# Design review: an antibody Fv against a PRC-barrel domain protein

The target was a PRC-barrel domain containing protein from Halobacteria.

Target sequence: MAATLTDDEVGKTVVDAEQKELGIVAKVDGGRAYVDPNPSVAEHVMAAVGWEGEDEEDYLVTEDMIASVGDEIVLQGDL

Starting Fv, numbered sequentially along each chain: VH: QVQLVQSGAEVKKPGASVKVSCKASGYTFTRYRMHWVRQAPGQGLEWMGYIFLDDNFAKYNEKFRGKATMTSDTSASTAYMELSSLRSDDTAVYYCARRGRGVYGFAYWGQGTTVTVSS VL: DIVMTQSPSTLSASVGDRVTITCKASQDAKKGFAWYQQKPGKAPKLLISDVTKLQSGVPSRFSGSGSGTEFTLTISSLQPDDFATYFCQQYRSLQYTFGQGTKLEIK

Folding the sequences together gives this model.
């Protein structure tokens, strides 16, 4: 089943391939999730997923970064 | 300097509506969500929801779904919250708030807008 | 929803006292936790974010600690400017919730 992001994903936890919590989906738009990162996420993990400490509140997850969509959104392990 | 300046106090009768504004300056308006928080007289703080300011996507605290409507005018760098079908228990101070840069708490607050609903 | 319960509801203290305010979360808030100060007629002021991160311009006598479900705000030597109401907040979930407040009064 293709990973299609809808408004149903808002509030879901985003995890990496090792099940580490990265953040929570705050909005979905145009096949993209805007993720509010968990404050505990290490800076090197933020960089690895393309989430830089820029002057922004939410960070982008695109469908091509996603391994699965279920109760959680699981990112691919090759980030 | 980041500033959030809200519209003035409102006195309304039950059944009316009110629209509170929050004008932002000192930052790129669409890079941060706007949050709304209310405080009833002598009470604590309640988070009402947030709005994305580029497309008006909003997530509401379920308690306020159907009561509050959040919108924005990006060209005016202004967020709005409308309260409908006002009742006396909607009497409160309403704040807009923004998270800080690299900070997950609300570092910036409007001065608050007092809405009083009385017969 | 993560329920935040503060204690005490009211605290009377003298200038120079060390005071402690506790907030318990109904679920693990991890680092998604902040403290605010509010004076009458004013908006809340963020003191501490991410459990322990002191905000710019906040005096060093304020400190935060805790983990899991229990968090503490400490004022090491109370000053006259510190008499206010204090609120805790969690932002671990998108349904943000605040504690009911602790009023710090002069003895």
């Amino acid at each position: 089943m293709a990973a299609t992001l809808t408004d149903d994903e808002v509030g879901k936890t985003v995890v990496d391939a090792e099940q580490k919590e990265l953040g929570i989906v705050a909005k979905v738009d145009g096949g993209r999730a805007y993720v509010d990162p968990n404050p505990s996420v290490a800076e090197h993990v933020m960089a690895a997923v393309g989430w830089e400490g820029e002057d922004e509140e939410d960070y982008l997850v695109t469908e091509d970064m996603i391994a699965s969509v279920g109760d959680e959104i699981v990112l691919q392990g090759d980030l | 300097q980041v500033q959030l300046v809200q519209s003035g106090a409102e006195v309304k009768k039950p059944g009316a509506s009110v629209k509170v504004s929050c004008k932002a300056s000192g930052y790129t308006f669409t890079r941060y969500r706007m949050h709304w928080v209310r405080q009833a007289p002598g009470q604590g703080l309640e988070w009402m929801g947030y709005i994305f300011l580029d497309d008006n996507f909003a997530k509401y605290n379920e308690k306020f779904r159907g009561k509050a409507t959040m919108t924005s005018d990006t060209s005016a760098s202004t967020a709005y919250m409308e309260l409908s079908s006002l009742r006396s228990d909607d009497t409160a101070v309403y704040y807009c708030a923004r998270r800080g840069r690299g900070v997950y708490g609300f570092a910036y607050w409007g001065q608050g807008t007092t809405v009083t609903v009385s017969s | 929803d993560i329920v935040m319960t503060q204690s005490p509801s009211t605290l009377s203290a003298s200038v120079g006292d060390r005071v402690t305010i506790t907030c318990k979360a109904s679920q693990d808030a991890k680092k998604g936790f902040a403290w605010y100060q509010q004076k009458p007629g004013k908006a809340p002021k963020l003191l501490i974010s991410d459990v322990t991160k002191l905000q710019s311009g906040v005096p060093s006598r304020f400190s935060g600690s805790g983990s899991g479900t229990e968090f503490t705000l400490t004022i090491s030597s109370l000053q006259p400017d510190d008499f206010a109401t204090y609120f805790c907040q969690q932002y671990r979930s998108l349904q943000y919730t605040f504690g009911q407040g602790t009023k710090l009064e002069i003895k």

All structures and binding effects described here were computed, and none was measured.

## Heavy loops H1 and H2 and the light-chain edge

The first step combined heavy F57K with light K30N and K31F. Heavy F57 had rested against target K27, light K30 had formed a salt bridge with target E21, and light K31 had grazed target S40. Predicted binding was weaker. Heavy K57 hydrogen-bonded to the target V28 backbone and light F31 met target N38 and S40, but these contacts apparently did not repay the lost aromatic packing and salt bridge.

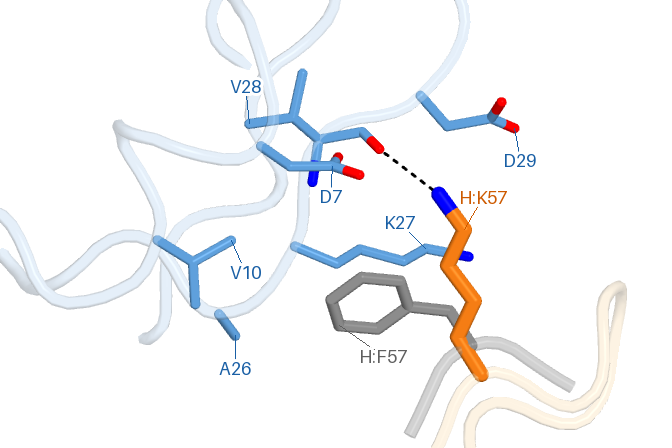
Heavy F57K near target K27 and V28, with the old side chain gray, the new one orange and target residues blue. Dashes in these pictures mark polar contacts in a single prediction; the text goes by what most predictions agree on, which may be fewer bonds.

Next came heavy R33N and F52H with light Y91M. Heavy R33 had formed salt bridges with target D36, E57 and D58, heavy F52 had lain against target A26, K27, Y34 and D58, and light Y91 had lacked a stable contact. The variant ranked far lower and could not be placed reliably. Removing a positive charge from that acidic cluster was a plausible cause.

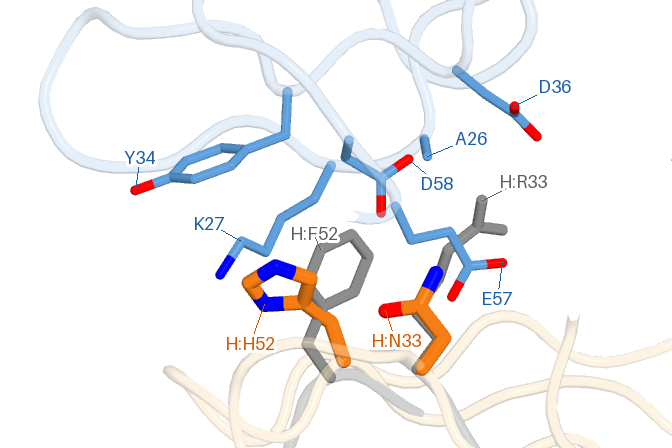
Heavy R33N and F52H, overlaid on the earlier complex, near target Y34, D36, E57 and D58.

Heavy R33I and F52Y, with light K31L, changed the same heavy contacts and the lysine beside target S40. A large predicted loss followed, leaving the binding geometry uncertain. Isoleucine cannot pair with carboxylates, and the added tyrosine hydroxyl may have crowded its neighbours.

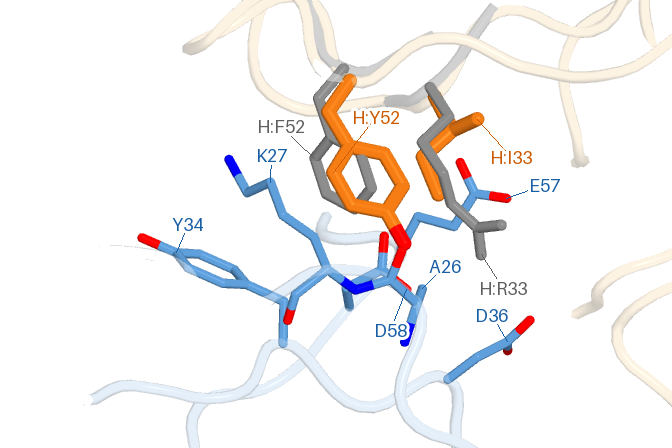
Heavy F52Y and R33I, overlaid on the earlier complex, near target A26, K27, D36 and E57.

The following step made heavy R101H, light R92K and light L94P. The arginines had paired with target D55 and E21, respectively, and the leucine had covered target I24 and A26. The modelled interaction got weaker. Both salt bridges disappeared, the proline kept only target I24, and heavy Y32 shifted from target D55 to E56. Lysine's failure to hold target E21 suggested that arginine's reach mattered as well as its charge.

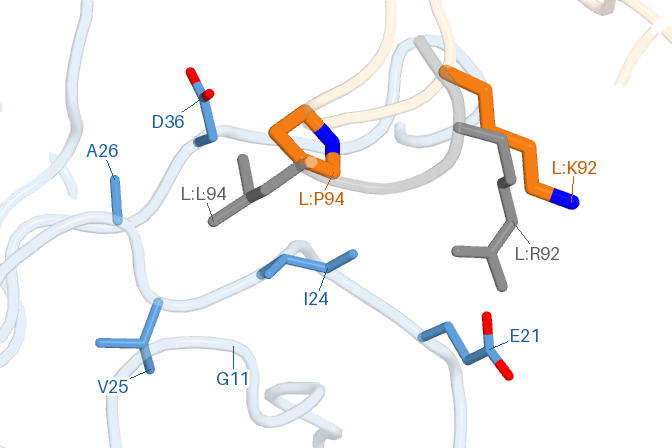
Light L94P and R92K near target E21, I24 and A26.

Heavy R33G and D54Y replaced the arginine in the acidic cluster and an aspartate paired with target K27. Predicted binding was much weaker, with no dependable bound structure. Losing complementary charges at both sites probably contributed.

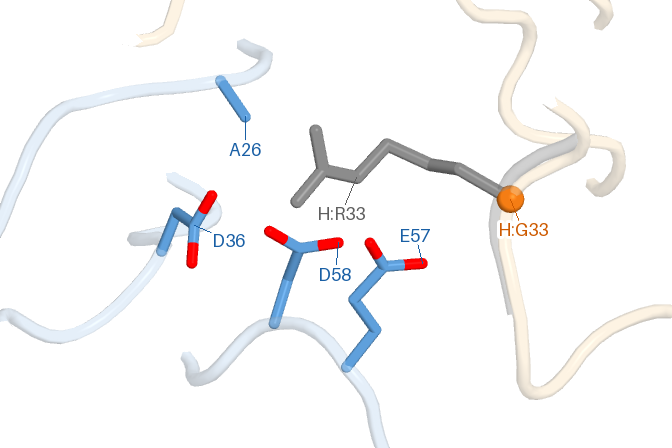
Heavy R33G, overlaid on the earlier complex, near target D36, E57 and D58.

Light K31Q alone replaced the lysine that grazed target S40. The ranking was essentially unchanged, and the swap was not kept. Glutamine settled against that serine, a contact apparently worth little.

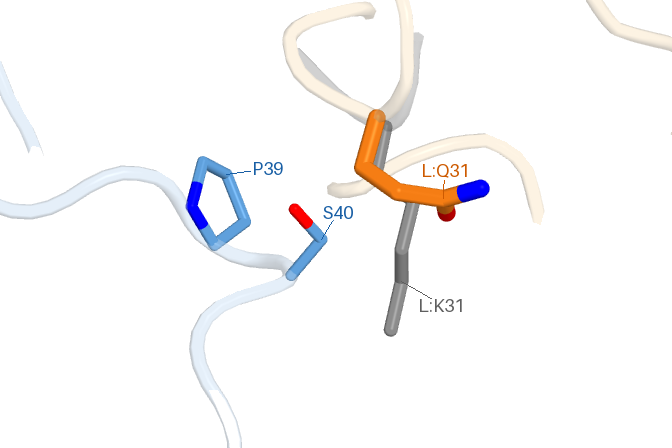
Light K31Q beside target P39 and S40.

Heavy R33K kept a positive charge at the acidic cluster, while heavy Y50M replaced a tyrosine that touched target A26 and hydrogen-bonded to its backbone. Together they ranked far lower, and no reliable placement emerged. Lysine may not span several carboxylates as arginine's broad guanidinium can, but losing the tyrosine could also explain the result.

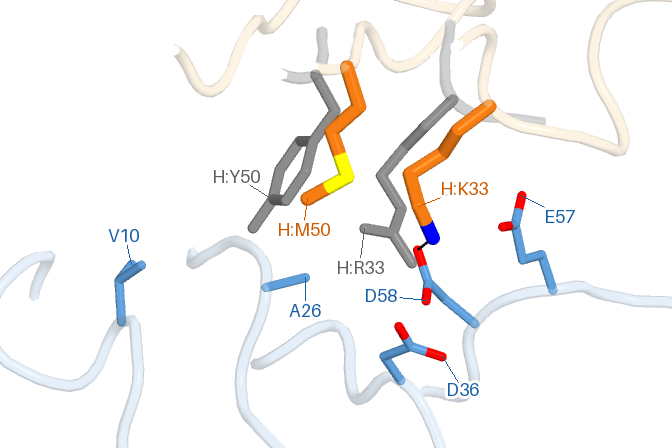
Heavy R33K and Y50M near target A26, D36, E57 and D58.

## The surface around target K27 and V10

Heavy D55Q came with heavy R101A. The aspartate had paired with target K27 while sitting near the like-charged target D29, and the arginine had paired with target D55. The predicted loss was large, and the bound arrangement was unclear. Any relief of repulsion seemed outweighed by the removal of salt bridges.

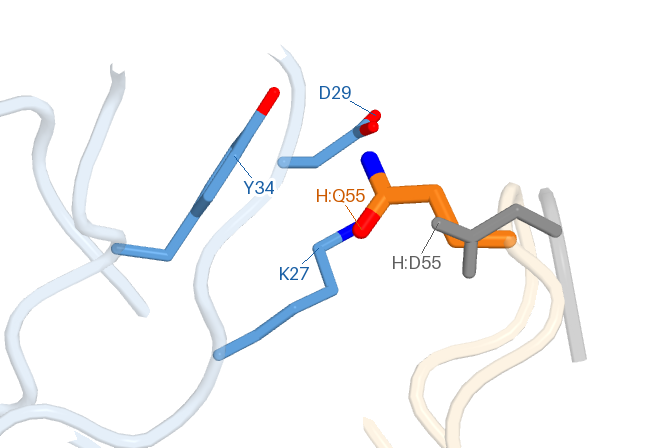
Heavy D55Q, overlaid on the earlier complex, near target K27, D29 and Y34.

With the starting design still the current lead, heavy F57W and light K30E changed the ring against target K27 and the lysine paired with target E21. This step brought a predicted gain and became the current lead. Tryptophan reached target V10 as well as K27, whereas the glutamate faced a like charge at target E21. The broader ring probably outweighed that electrostatic cost, although neither swap was tested alone.

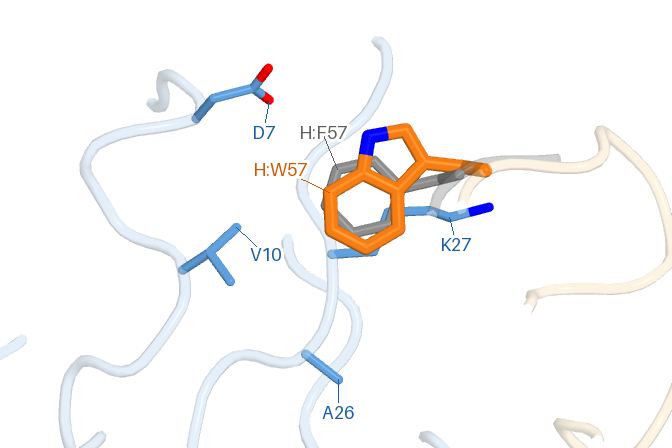
Heavy F57W near target V10 and K27.

Heavy W57G then removed that ring from target V10 and K27, and heavy A107D added a charge at a position without a lasting target contact. The modelled interaction got far weaker, and the Fv had no well-defined placement. Lost packing was a likely cause, though the aspartate might also have disturbed loop H3.

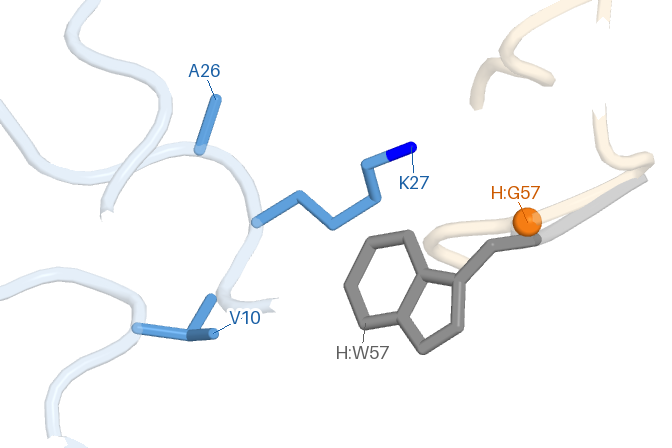
Heavy W57G, overlaid on the earlier complex, near target V10, A26 and K27.

## The target loops around P39 and E57

Heavy Y104H replaced a tyrosine that lay against target P37 and P39 and hydrogen-bonded to the P37 backbone. Predicted binding was stronger, making this the current lead. Histidine kept the backbone bond and the P39 contact, and added a hydrogen bond to target D36. Its compact ring with two nitrogens appeared to suit this polar site, even though heavy R31 lost its backbone bond to target E57 and heavy Y32 let go of target D55.

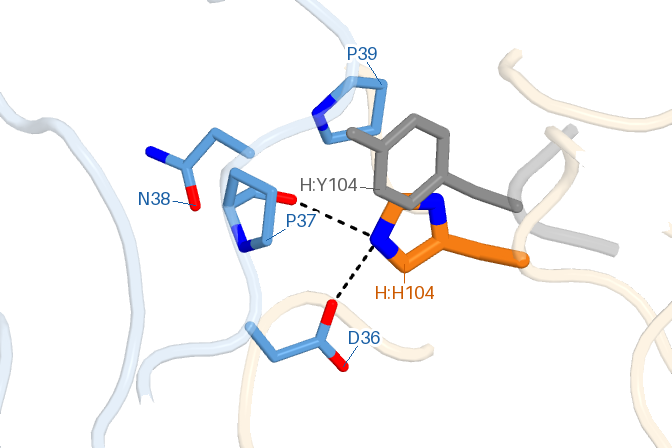
Heavy Y104H near target D36, P37 and P39.

Heavy R31K changed an arginine that by now only brushed target D55, E56 and E57. Predicted binding stayed about level, so the current lead stood. Lysine leaned on target E56, suggesting that either basic residue served at this loose contact.

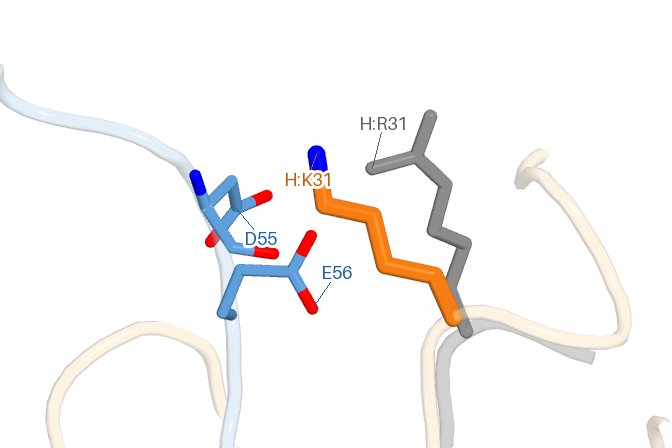
Heavy R31K beside target D55 and E56.

Light K31Q was tried again, with the lysine now resting against target S40. The variant ranked about the same and was set aside. Glutamine made the same contact, so the charge seemed dispensable.

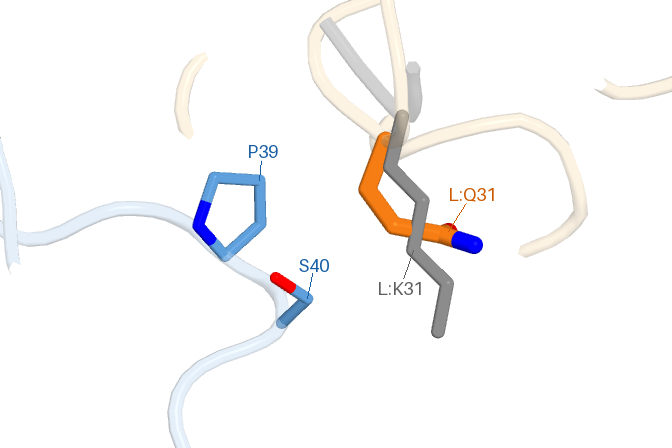
Light K31Q near target P39 and S40.

Heavy R31K returned alongside light G32S and S93T. The arginine had skimmed target D55 to E57, the glycine had held no stable contact, and the serine had grazed target I24. The combination ranked higher and became the current lead. Light S32 met target P39 and light L94 reached target V10, while light K31 left target S40. Heavy K31 and light T93 made only glancing contacts. Because heavy R31K alone had been neutral, the light swaps probably contributed, perhaps by filling space beside target P39.

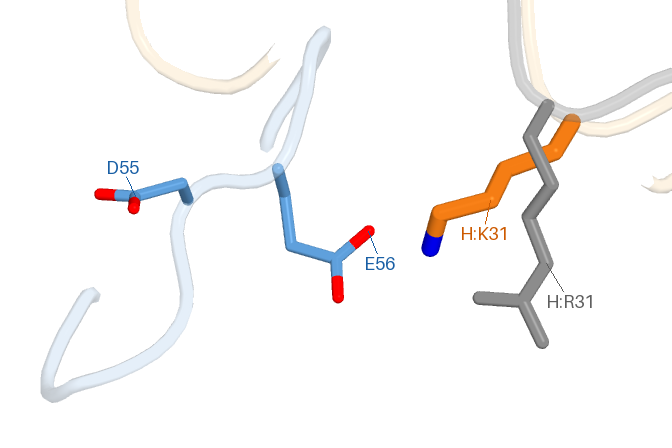
Heavy R31K near target D55 and E56.

Another step combined heavy R33H, W57V and H104Y. The old residues had engaged, respectively, the target's acidic cluster, its V10 and K27, and its D36, P37 and P39. Predicted binding was far weaker, with no trustworthy model of the complex. A mostly neutral histidine, a smaller hydrophobic side chain and the reversal of an earlier predicted gain could each have contributed.

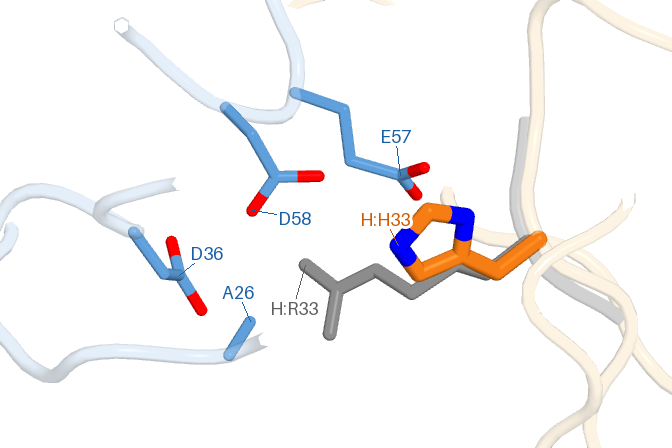
Heavy R33H, overlaid on the earlier complex, near target D36, E57 and D58.

## The whole interface

The best design carried heavy R31K, F57W and Y104H with light K30E, G32S and S93T. It ranked far higher than the start, and its interface was predicted with confidence.

Final sequence: VH: QVQLVQSGAEVKKPGASVKVSCKASGYTFTKYRMHWVRQAPGQGLEWMGYIFLDDNWAKYNEKFRGKATMTSDTSASTAYMELSSLRSDDTAVYYCARRGRGVHGFAYWGQGTTVTVSS VL: DIVMTQSPSTLSASVGDRVTITCKASQDAEKSFAWYQQKPGKAPKLLISDVTKLQSGVPSRFSGSGSGTEFTLTISSLQPDDFATYFCQQYRTLQYTFGQGTKLEIK

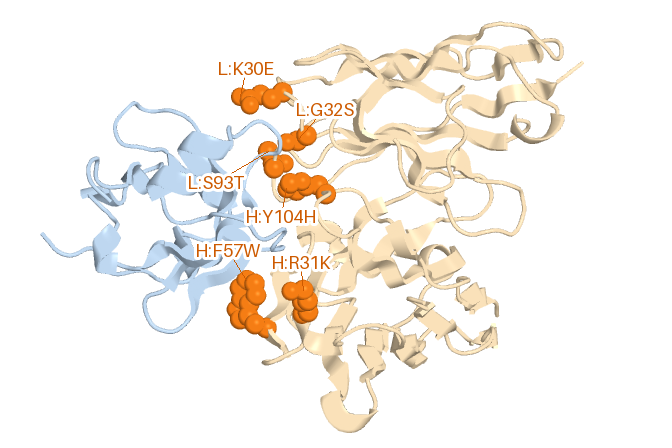
The final complex, with the target pale blue, the binder pale orange and side chains that differ from the start as orange spheres.

The predictions favored arginine at the target's acidic cluster: heavy R33 against D36, E57 and D58, supported by the untested heavy R99. Every step that replaced heavy R33, even with lysine, ranked far lower, although each included other swaps. Around target K27, the favored design offered acidic heavy D54 and D55 and aromatic heavy F52 and W57, with the tryptophan extending to target V10 and heavy Y50 bonding to the target A26 backbone.

Histidine at heavy 104, linking target D36 and P37, gave the only predicted gain traced to a single swap. On the light chain, small S32 sat against target P39, R92 paired with target E21, and hydrophobic L94 covered target V10, G11 and I24. Position 31 of each Fv chain tolerated a mild polar swap, and the light K30 salt bridge was expendable alongside heavy W57. The predictions argued against replacing heavy R33, giving up the ring at heavy 57, or removing several salt bridges at once.